# Shaping a nanobody against an HTH HARE-type domain

The target is an HTH HARE-type domain-containing protein from the Terrabacteria group, and the sequence here may be just one domain of it.

Target: MTVDDWVLEAVQLAGANGATVRDVQRRIDERHYEELAIDTIEASLATLLISERVTEQDGRWTFVRKTTKEDALKRLFGDA

Starting binder, a 123-residue nanobody: EVQLVESGGGVVQPGGSLRLSCAASGFTFSRASMYWYRQAAGIERELIASITPSGIIGYVDSVKGRFTISRDNSENTMYLQMNSLRAEDTGLYYCAATDSSGPPTGYGGRGYWGQGTLVTVSS

Co-folded model of the target and the binder:
């Protein structure tokens, strides 16, 4: 499990309402007993942002759903 | 009505620089995440840089250190400063914005896209 995995999990669990950076910190502490620094969480969010896994509006981060036709085809046929 | 209009593309020699602009209207620019994508011939459109309202910035490795994304909320404009350009940077460059009802992903969500500005890096 990486920091990116924990941050993504925390954002996913916040649902459509989203999570602030402090919400993410609190969720990780509660679930994994690890007090990550804000700078660490922000670096992870930048990585997830450029990978199109999360996005932010007005300070709240939300999970990006990427279930696409391409994604479904990969599950059925692999990378064919 | 949301509009995103890219400009600043052109023909440049390898090692050269260009500055792209994305003028935005029809939404609250200061509250939206903004994105640059590029598309070379025969290749899927790829996200290359992003910037959030809070100033969190991401770059893909292929442009990190050479490209700089920025935004000016007073002008409703995002920029991409492209330095040390190479032939593989040739392509159509699009700006995109977070849809207030969903994410700006190219395929699974709703987002707003410009029409693109062409960058050609050739000797």
């Amino acid at each position: 499990m990486t920091v990116d995995d924990w941050v993504l999990e925390a954002v996913q669990l916040a649902g459509a309402n989203g999570a602030t950076v402090r919400d993410v910190q609190r969720r990780i502490d509660e679930r994994h007993y690890e007090e990550l620094a804000i700078d660490t969480i922000e670096a992870s969010l930048a990585t997830l942002l450029i990978s199109e896994r999360v996005t932010e509006q007005d300070g709240r981060w939300t999970f990006v759903r990427k279930t696409t036709k391409e994604d479904a085809l990969k599950r059925l046929f692999g990378d064919a | 009505e949301v509009q995103l209009v890219e400009s600043g593309g052109g023909v440049v020699q390898p090692g050269g620089s260009l500055r792209l602009s994305c003028a935005a209207s029809g939404f609250t620019f200061s509250r939206a995440s903004m994105y640059w994508y590029r598309q070379a011939a025969g290749i899927e459109r790829e996200l290359i840089a992003s910037i959030t309202p809070s100033g969190i910035i991401g770059y893909v490795d292929s442009v990190k250190g050479r490209f700089t994304i920025s935004r000016d909320n007073s002008e409703n404009t995002m920029y991409l400063q492209m330095n040390s350009l190479r032939a593989e940077d040739t392509g159509l460059y699009y700006c995109a914005a977070t849809d207030s009802s969903g994410p700006p992903t190219g395929y699974g969500g709703r987002g707003y896209w410009g029409q693109g500005t062409l960058v050609t890096v050739s000797s």

Numbering is sequential along each chain, not by an antibody scheme. The site includes a helical face bearing target A46, L49 and I50, strands carrying T55, E56 and W61, and nearby loops. The nanobody meets it with its three binding loops (CDR1, CDR2 and CDR3) and some framework. All structures and outcomes below are computed, not measured in an experiment.

## CDR3 and the target's strands

S33->T + G108->Y + G109->L: keep or toss, binding-wise?

Result: Keep; predicted binding improves greatly, and this becomes the running best. Binder T33 retains the serine's hydrogen bond to the backbone of target E56. Neither glycine has a stable partner, whereas L109 rests against target V64 and Y108 grazes R75. The pose shifts, with binder P104 meeting target T62 and binder P103 leaving V64. The leucine's hydrophobic contact plausibly helps, but no replacement is tested alone.

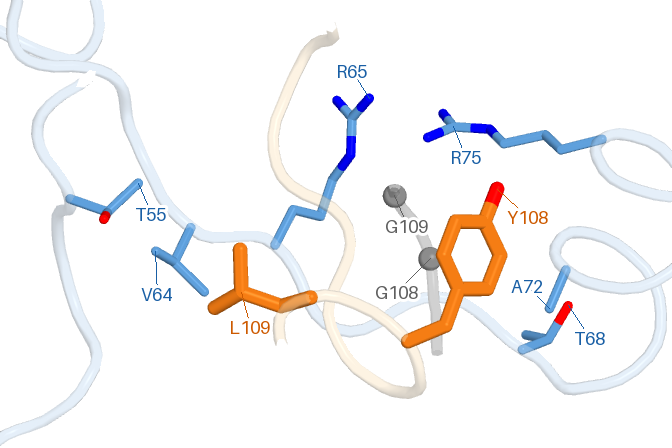
G108->Y and G109->L near target V64 and R75, with old side chains gray, new ones orange and target residues blue. Throughout, dashed lines are the polar contacts of just the one model drawn; a bond that most other predictions lack is treated as absent in the text.

Is binding to the target preserved in the R31->H + S50->G + G106->N variant?

Result: No, it's predicted to be reduced. Binder H31 still touches target D58 and bonds to its backbone, but lacks arginine's salt bridge. G50 only skims target L49, which serine leans on, and N106 loses glycine's backbone hydrogen bond with target R65. Any of these losses could outweigh a new contact between binder Y35 and target L49.

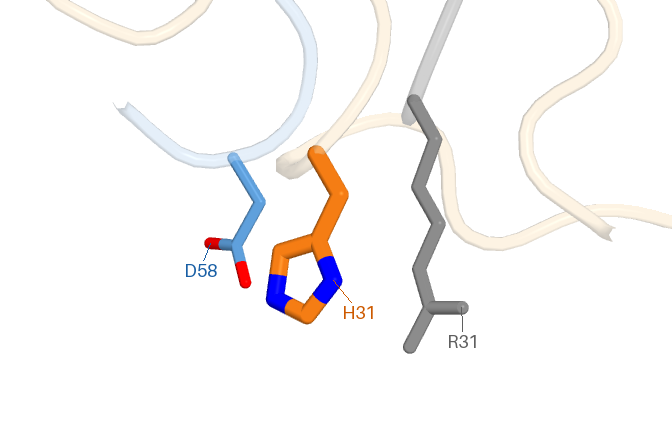
R31->H beside target D58.

True or false: compared with the running best, T52->V + G102->N + P103->H changes binding very little.

Result: False; modelled binding deteriorates. Valine resembles threonine in shape and keeps its contacts with target L49, E56 and W61, but has no hydroxyl to hydrogen-bond with E56. In CDR3, the backbone hydrogen bond from G102 to target Q57 disappears, as does P103's light touch there. The lost polar contacts are likely contributors.

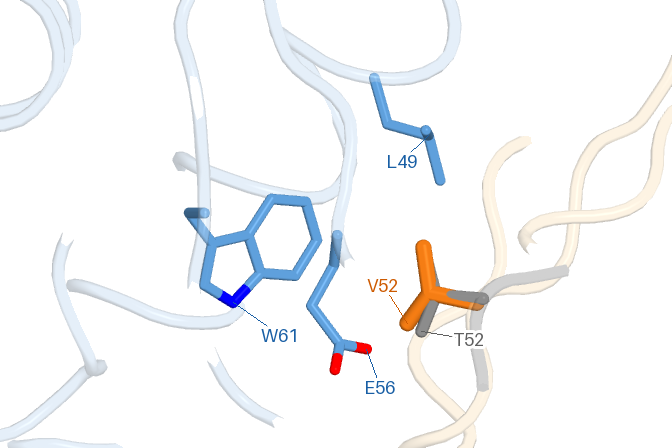
T52->V among target L49, E56 and W61.

Where does the P103->R variant land relative to the running best?

Result: Below it in predicted binding. Proline only brushes target Q57, and arginine finds no lasting partner. So small a contact change explains little; proline's rigid ring may instead help shape the loop.

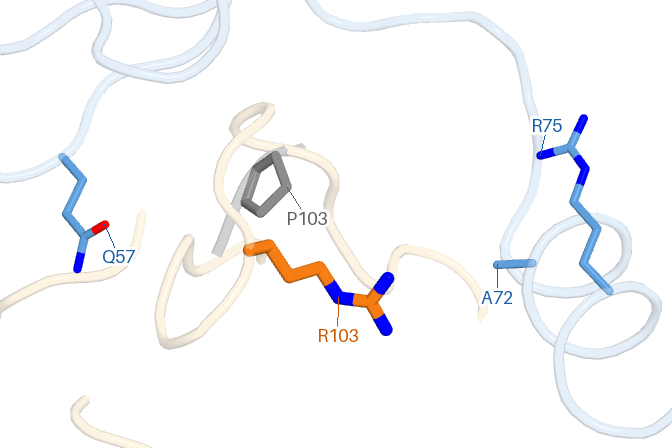
P103->R with target Q57, A72 and R75.

Does R31->S + S50->D + Y107->A impair binding to the target?

Result: Yes, predicted binding is severely impaired. Binder S31 gives up the salt bridge to target D58, and A107 loses a faint contact with target T67. The nanobody adopts a different pose, in which position 50 leaves target L49 and its aspartate pairs with the target's own R31, close to the like-charged E9. Removing a charge pair while putting an acid by a hydrophobic patch may disfavor the original arrangement.

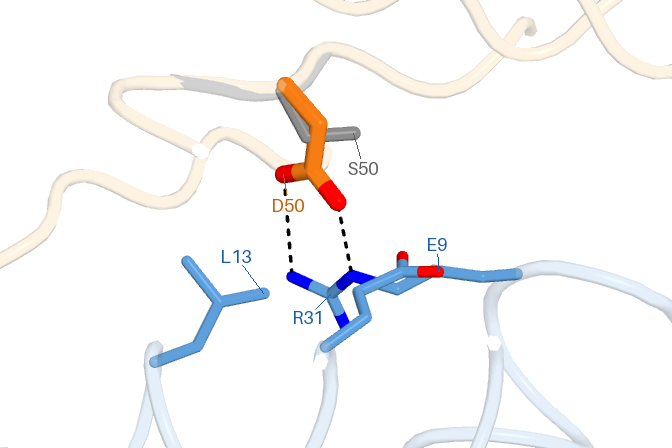
S50->D near target E9, L13 and R31, with the old binder laid onto the new pose.

G102->R: keep or toss?

Result: Toss; computed binding worsens. The backbone hydrogen bond to target Q57 goes, and arginine offers no stable contact in return. Asparagine here loses the same bond, which suggests that reaching Q57 takes a backbone shape that comes most easily to glycine.

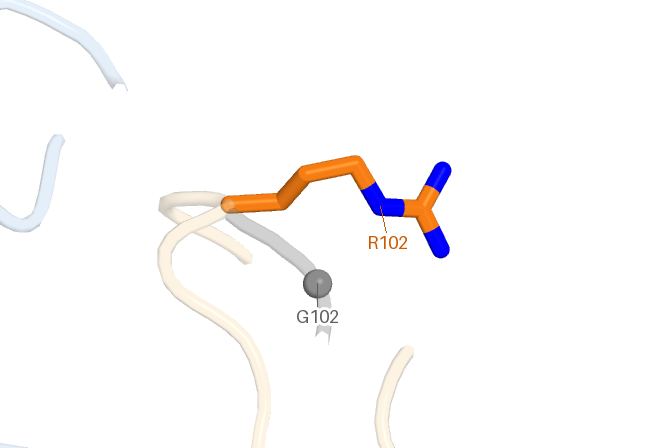
G102->R, with the old binder laid onto the new pose and no target residue near enough to draw.

## The target loop around R65 and K66

Is binding preserved in the Y107->G + R110->V variant?

Result: Preserved and improved, by prediction, so both replacements join the running best. Binder Y107 merely grazes target T67, while G107 forms backbone-to-backbone hydrogen bonds with R65 and K66. Binder V110, replacing an unengaged arginine, bonds to the backbone of target T67 and sits against T68. As the pose shifts, binder Y108 reaches target K66 and binder R31 gains a backbone bond with target D58, though binder T52 leaves L49. Together, the replacements seem to let CDR3 lie along the target loop, much as neighboring strands pair.

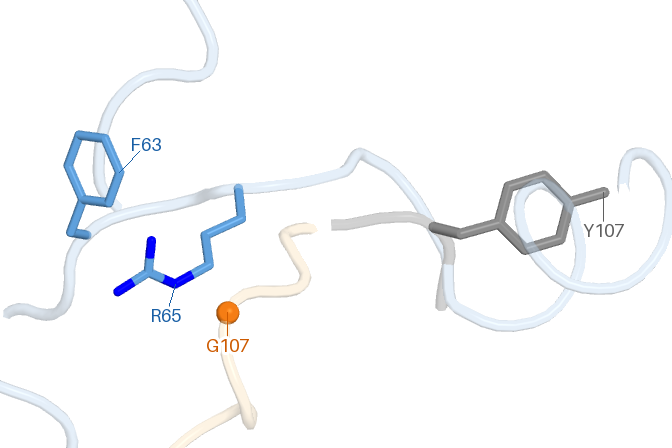
Y107->G near target F63 and R65, with the old binder laid onto the new pose.

True or false: Y108->G changes binding very little compared with the running best.

Result: False; predicted binding deteriorates. Tyrosine lies against target K66, T68 and K69, while glycine manages only a slight touch on V64. Binder G107 and L109 also lose their backbone bonds with target K66. The ring apparently both covers target surface and holds its neighbors in position.

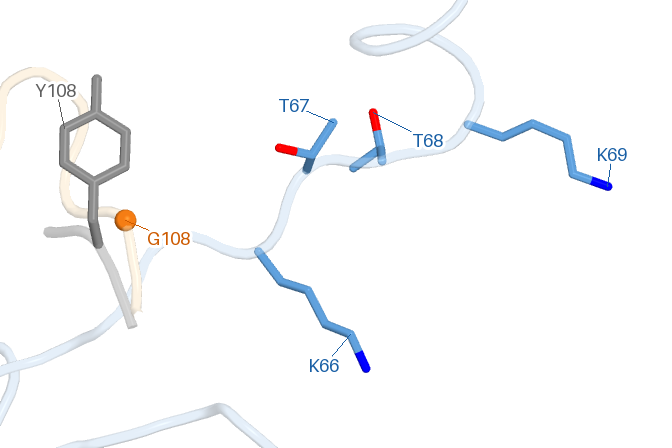
Y108->G beside target K66, T67, T68 and K69.

## Around target E56 and along CDR3

Where does S54->H + T98->S land relative to the running best?

Result: Below it, as modelled. Binder S54 hydrogen-bonds to target E56, which the bulkier histidine scarcely contacts. Binder T98 rests on target T55, while serine, a methyl group smaller, only brushes E56 and Q57. Either loss could account for the decline.

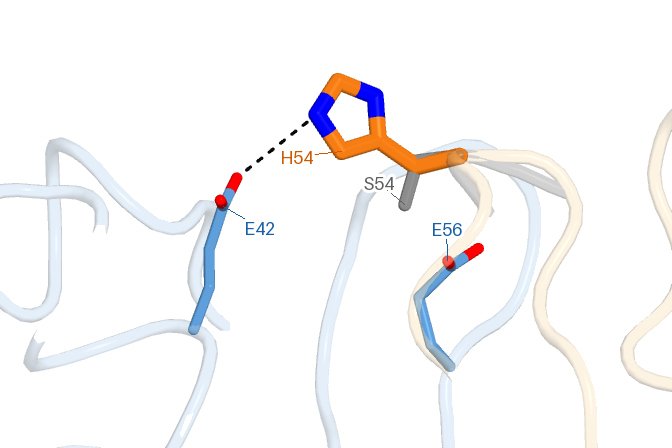
S54->H near target E42 and E56.

Does Y59->I + S101->Y + G107->D impair binding?

Result: No; predicted binding is left about intact, and the running best stays unchanged. Binder D107 keeps the backbone bonds with target R65 and K66 and adds a salt bridge to R65, so glycine is not the only option here. Binder position 59 skims target I50 either way, and position 101 loses a marginal contact with Q57. The contacts do not show why the added charge pair brings no net gain.

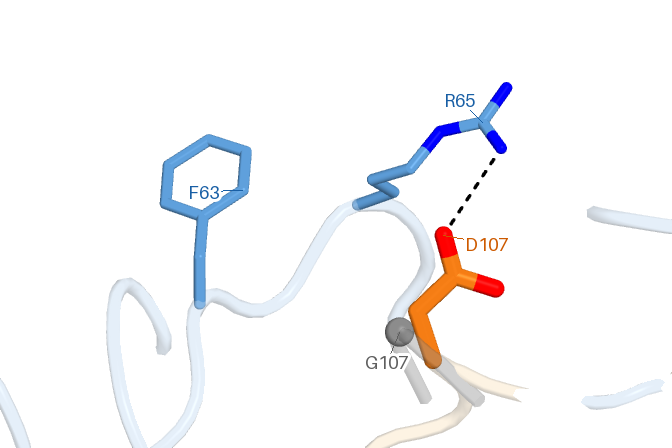
G107->D beside target F63 and R65.

S54->M: keep or toss, binding-wise?

Result: Toss; binding is expected to worsen. Methionine reaches target V21, E56 and G59, and its backbone hydrogen-bonds to E56, but serine's side-chain bond is gone. Taken with the histidine variant, this suggests that a small hydroxyl suits the E56 carboxylate better than extra bulk does.

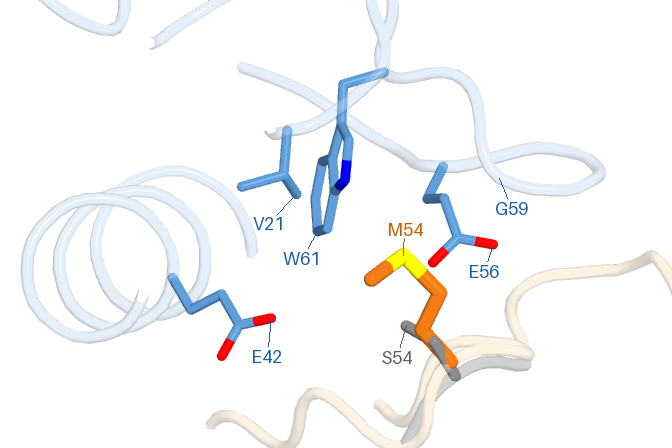
S54->M among target V21, E56, G59 and W61.

Is binding preserved in the T98->D + Y108->I variant?

Result: No, it's sharply reduced in the prediction. Binder D98 trades packing against target T55 for a hydrogen bond. I108 contacts target E52 and V64 instead of K66, T68 and K69, and binder G107 loses its backbone bonds with R65 and K66. The backbone bond between binder R31 and target D58 also goes. The disruption echoes Y108->G, although the new charge at 98 may share the blame.

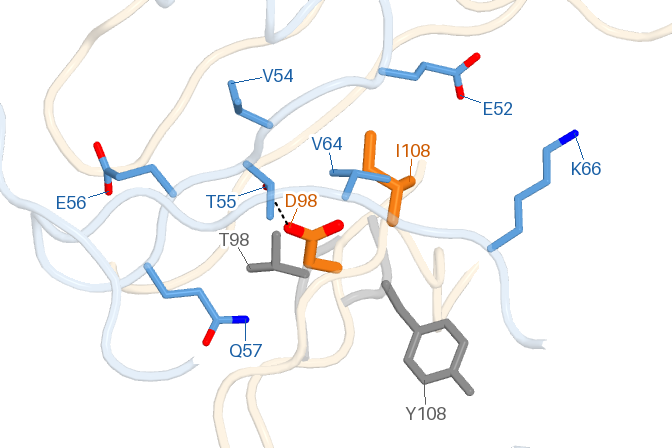
Y108->I and T98->D with target E52, T55, V64 and K66.

## The helical face and the CDR3 edge

True or false: compared with the running best, G58->D + T105->V changes binding very little.

Result: True, as computed, and the variant is not carried forward. Its pose, however, is different. Binder G58 lies lightly against target A46 and I50, whereas the aspartate contacts target L13 and forms a salt bridge with target R31. Binder V105 loses threonine's hydrogen bond to target T62. Similar outcomes can hide different interfaces, so this says little about whether an acid fits the original site.

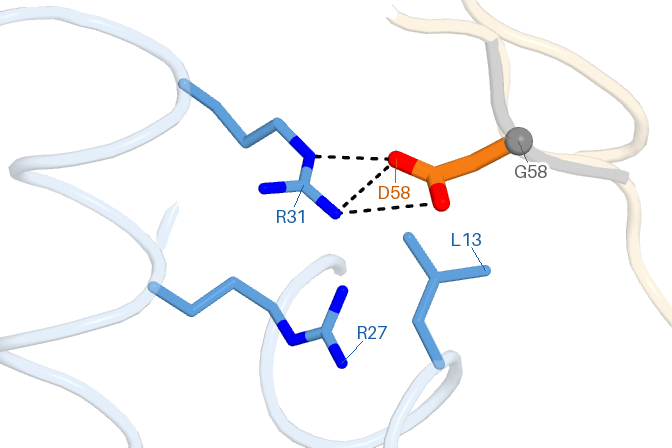
G58->D near target L13, R27 and R31, with the old binder laid onto the new pose.

Where does G58->A land relative to the running best?

Result: Above it in predicted binding, making it the new running best. Alanine's methyl group turns glancing contacts with target A46 and I50 into proper packing. Filling this small hydrophobic gap appears to outweigh two lost contacts, binder P104 with target A16 and binder L109 with target T55.

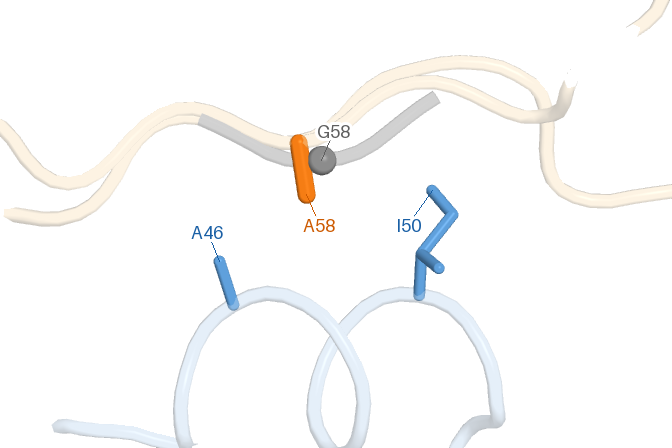
G58->A beside target A46 and I50.

Does G107->E + V110->L impair binding?

Result: Yes, modelled binding is badly impaired. Binder G107 bonds with the backbone of target F63, R65 and K66, but glutamate retains only R65. L110 loses valine's hold on target T67 and T68 and just grazes R75. Binder Y108 also leaves target K66 and T68, and the salt bridge from binder R31 to target D58 breaks. Longer side chains may upset the close backbone pairing, though their separate effects are unknown.

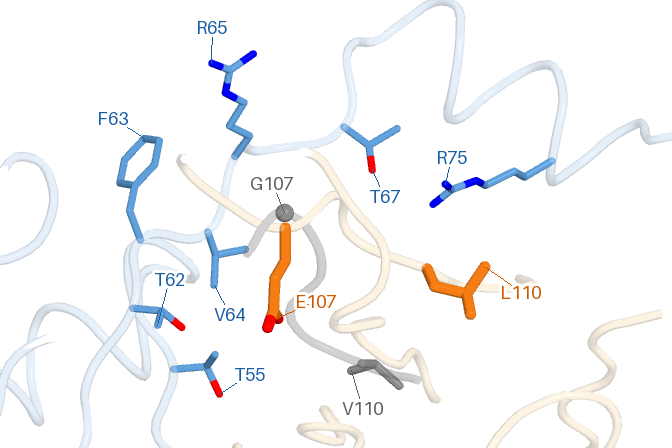
G107->E and V110->L with target F63, R65, T67 and R75.

I56->K + A58->M + V110->Q: keep or toss?

Result: Toss; predicted binding is far worse. The variant cannot be placed reliably on the target, so its contacts are unknown. In the running best, binder I56 sits against target E42, A46 and W61, A58 against A46 and I50, and V110 against T68. Adding charge, bulk and polarity at these spots plausibly spoils the fit.

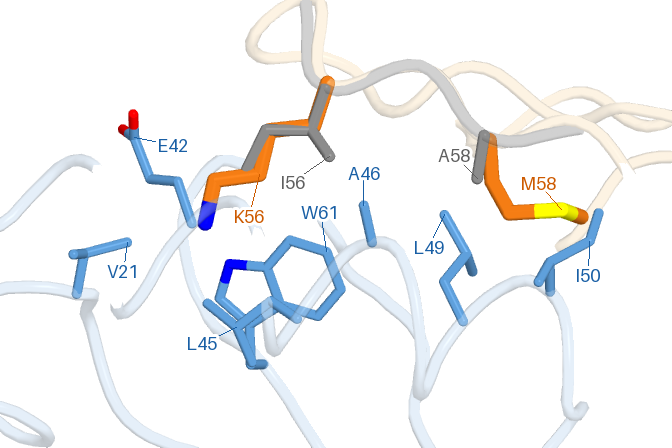
I56->K and A58->M near target E42, A46, I50 and W61, with the variant laid onto the earlier design's pose.

## The whole interface

The best design overall carries S33->T + G58->A + Y107->G + G108->Y + G109->L + R110->V. It is predicted to bind far better than the start, with a confidently modelled interface.

Final sequence: EVQLVESGGGVVQPGGSLRLSCAASGFTFSRATMYWYRQAAGIERELIASITPSGIIAYVDSVKGRFTISRDNSENTMYLQMNSLRAEDTGLYYCAATDSSGPPTGGYLVGYWGQGTLVTVSS

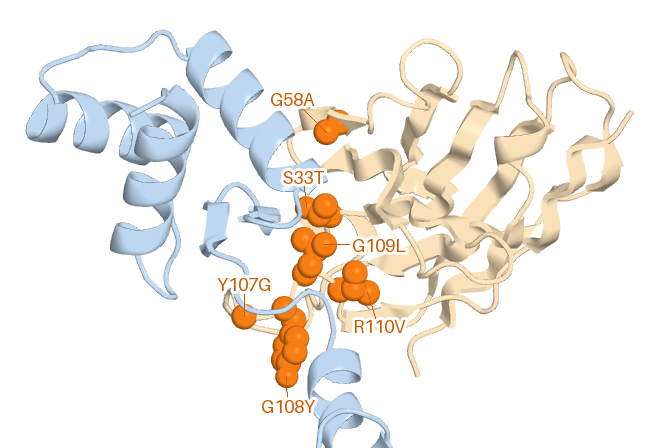
The final complex, with the target pale blue, the binder pale orange and side chains that differ from the start as orange spheres.

Along the target's E56 to D58 stretch, the predictions favor specific polar partners: small hydroxyl side chains at binder 52 and 54 for E56, glycine at 102 for Q57, and arginine at 31 for D58. Proline at 103 fares better than the alternatives tried. On the helical face, they favor closely fitting hydrophobic groups, with binder I56 and A58 alongside framework L47 and V60.

Against target F63 to K69, they favor a CDR3 that pairs backbone to backbone. Glycine works at binder 107, and aspartate is tolerated in one combination. Tyrosine at 108 covers target K66, T68 and K69, leucine at 109 meets V64, and a compact valine at 110 rests on T68.

The predictions argue against arginine at binder 102 or 103, bulk at 54, and removal of the ring at 108. Combinations that lengthen 107 and 110, or bring charge and bulk to 56 and 58, also fare poorly. Above all, they discourage giving up an established hydrogen bond just to touch more of the target.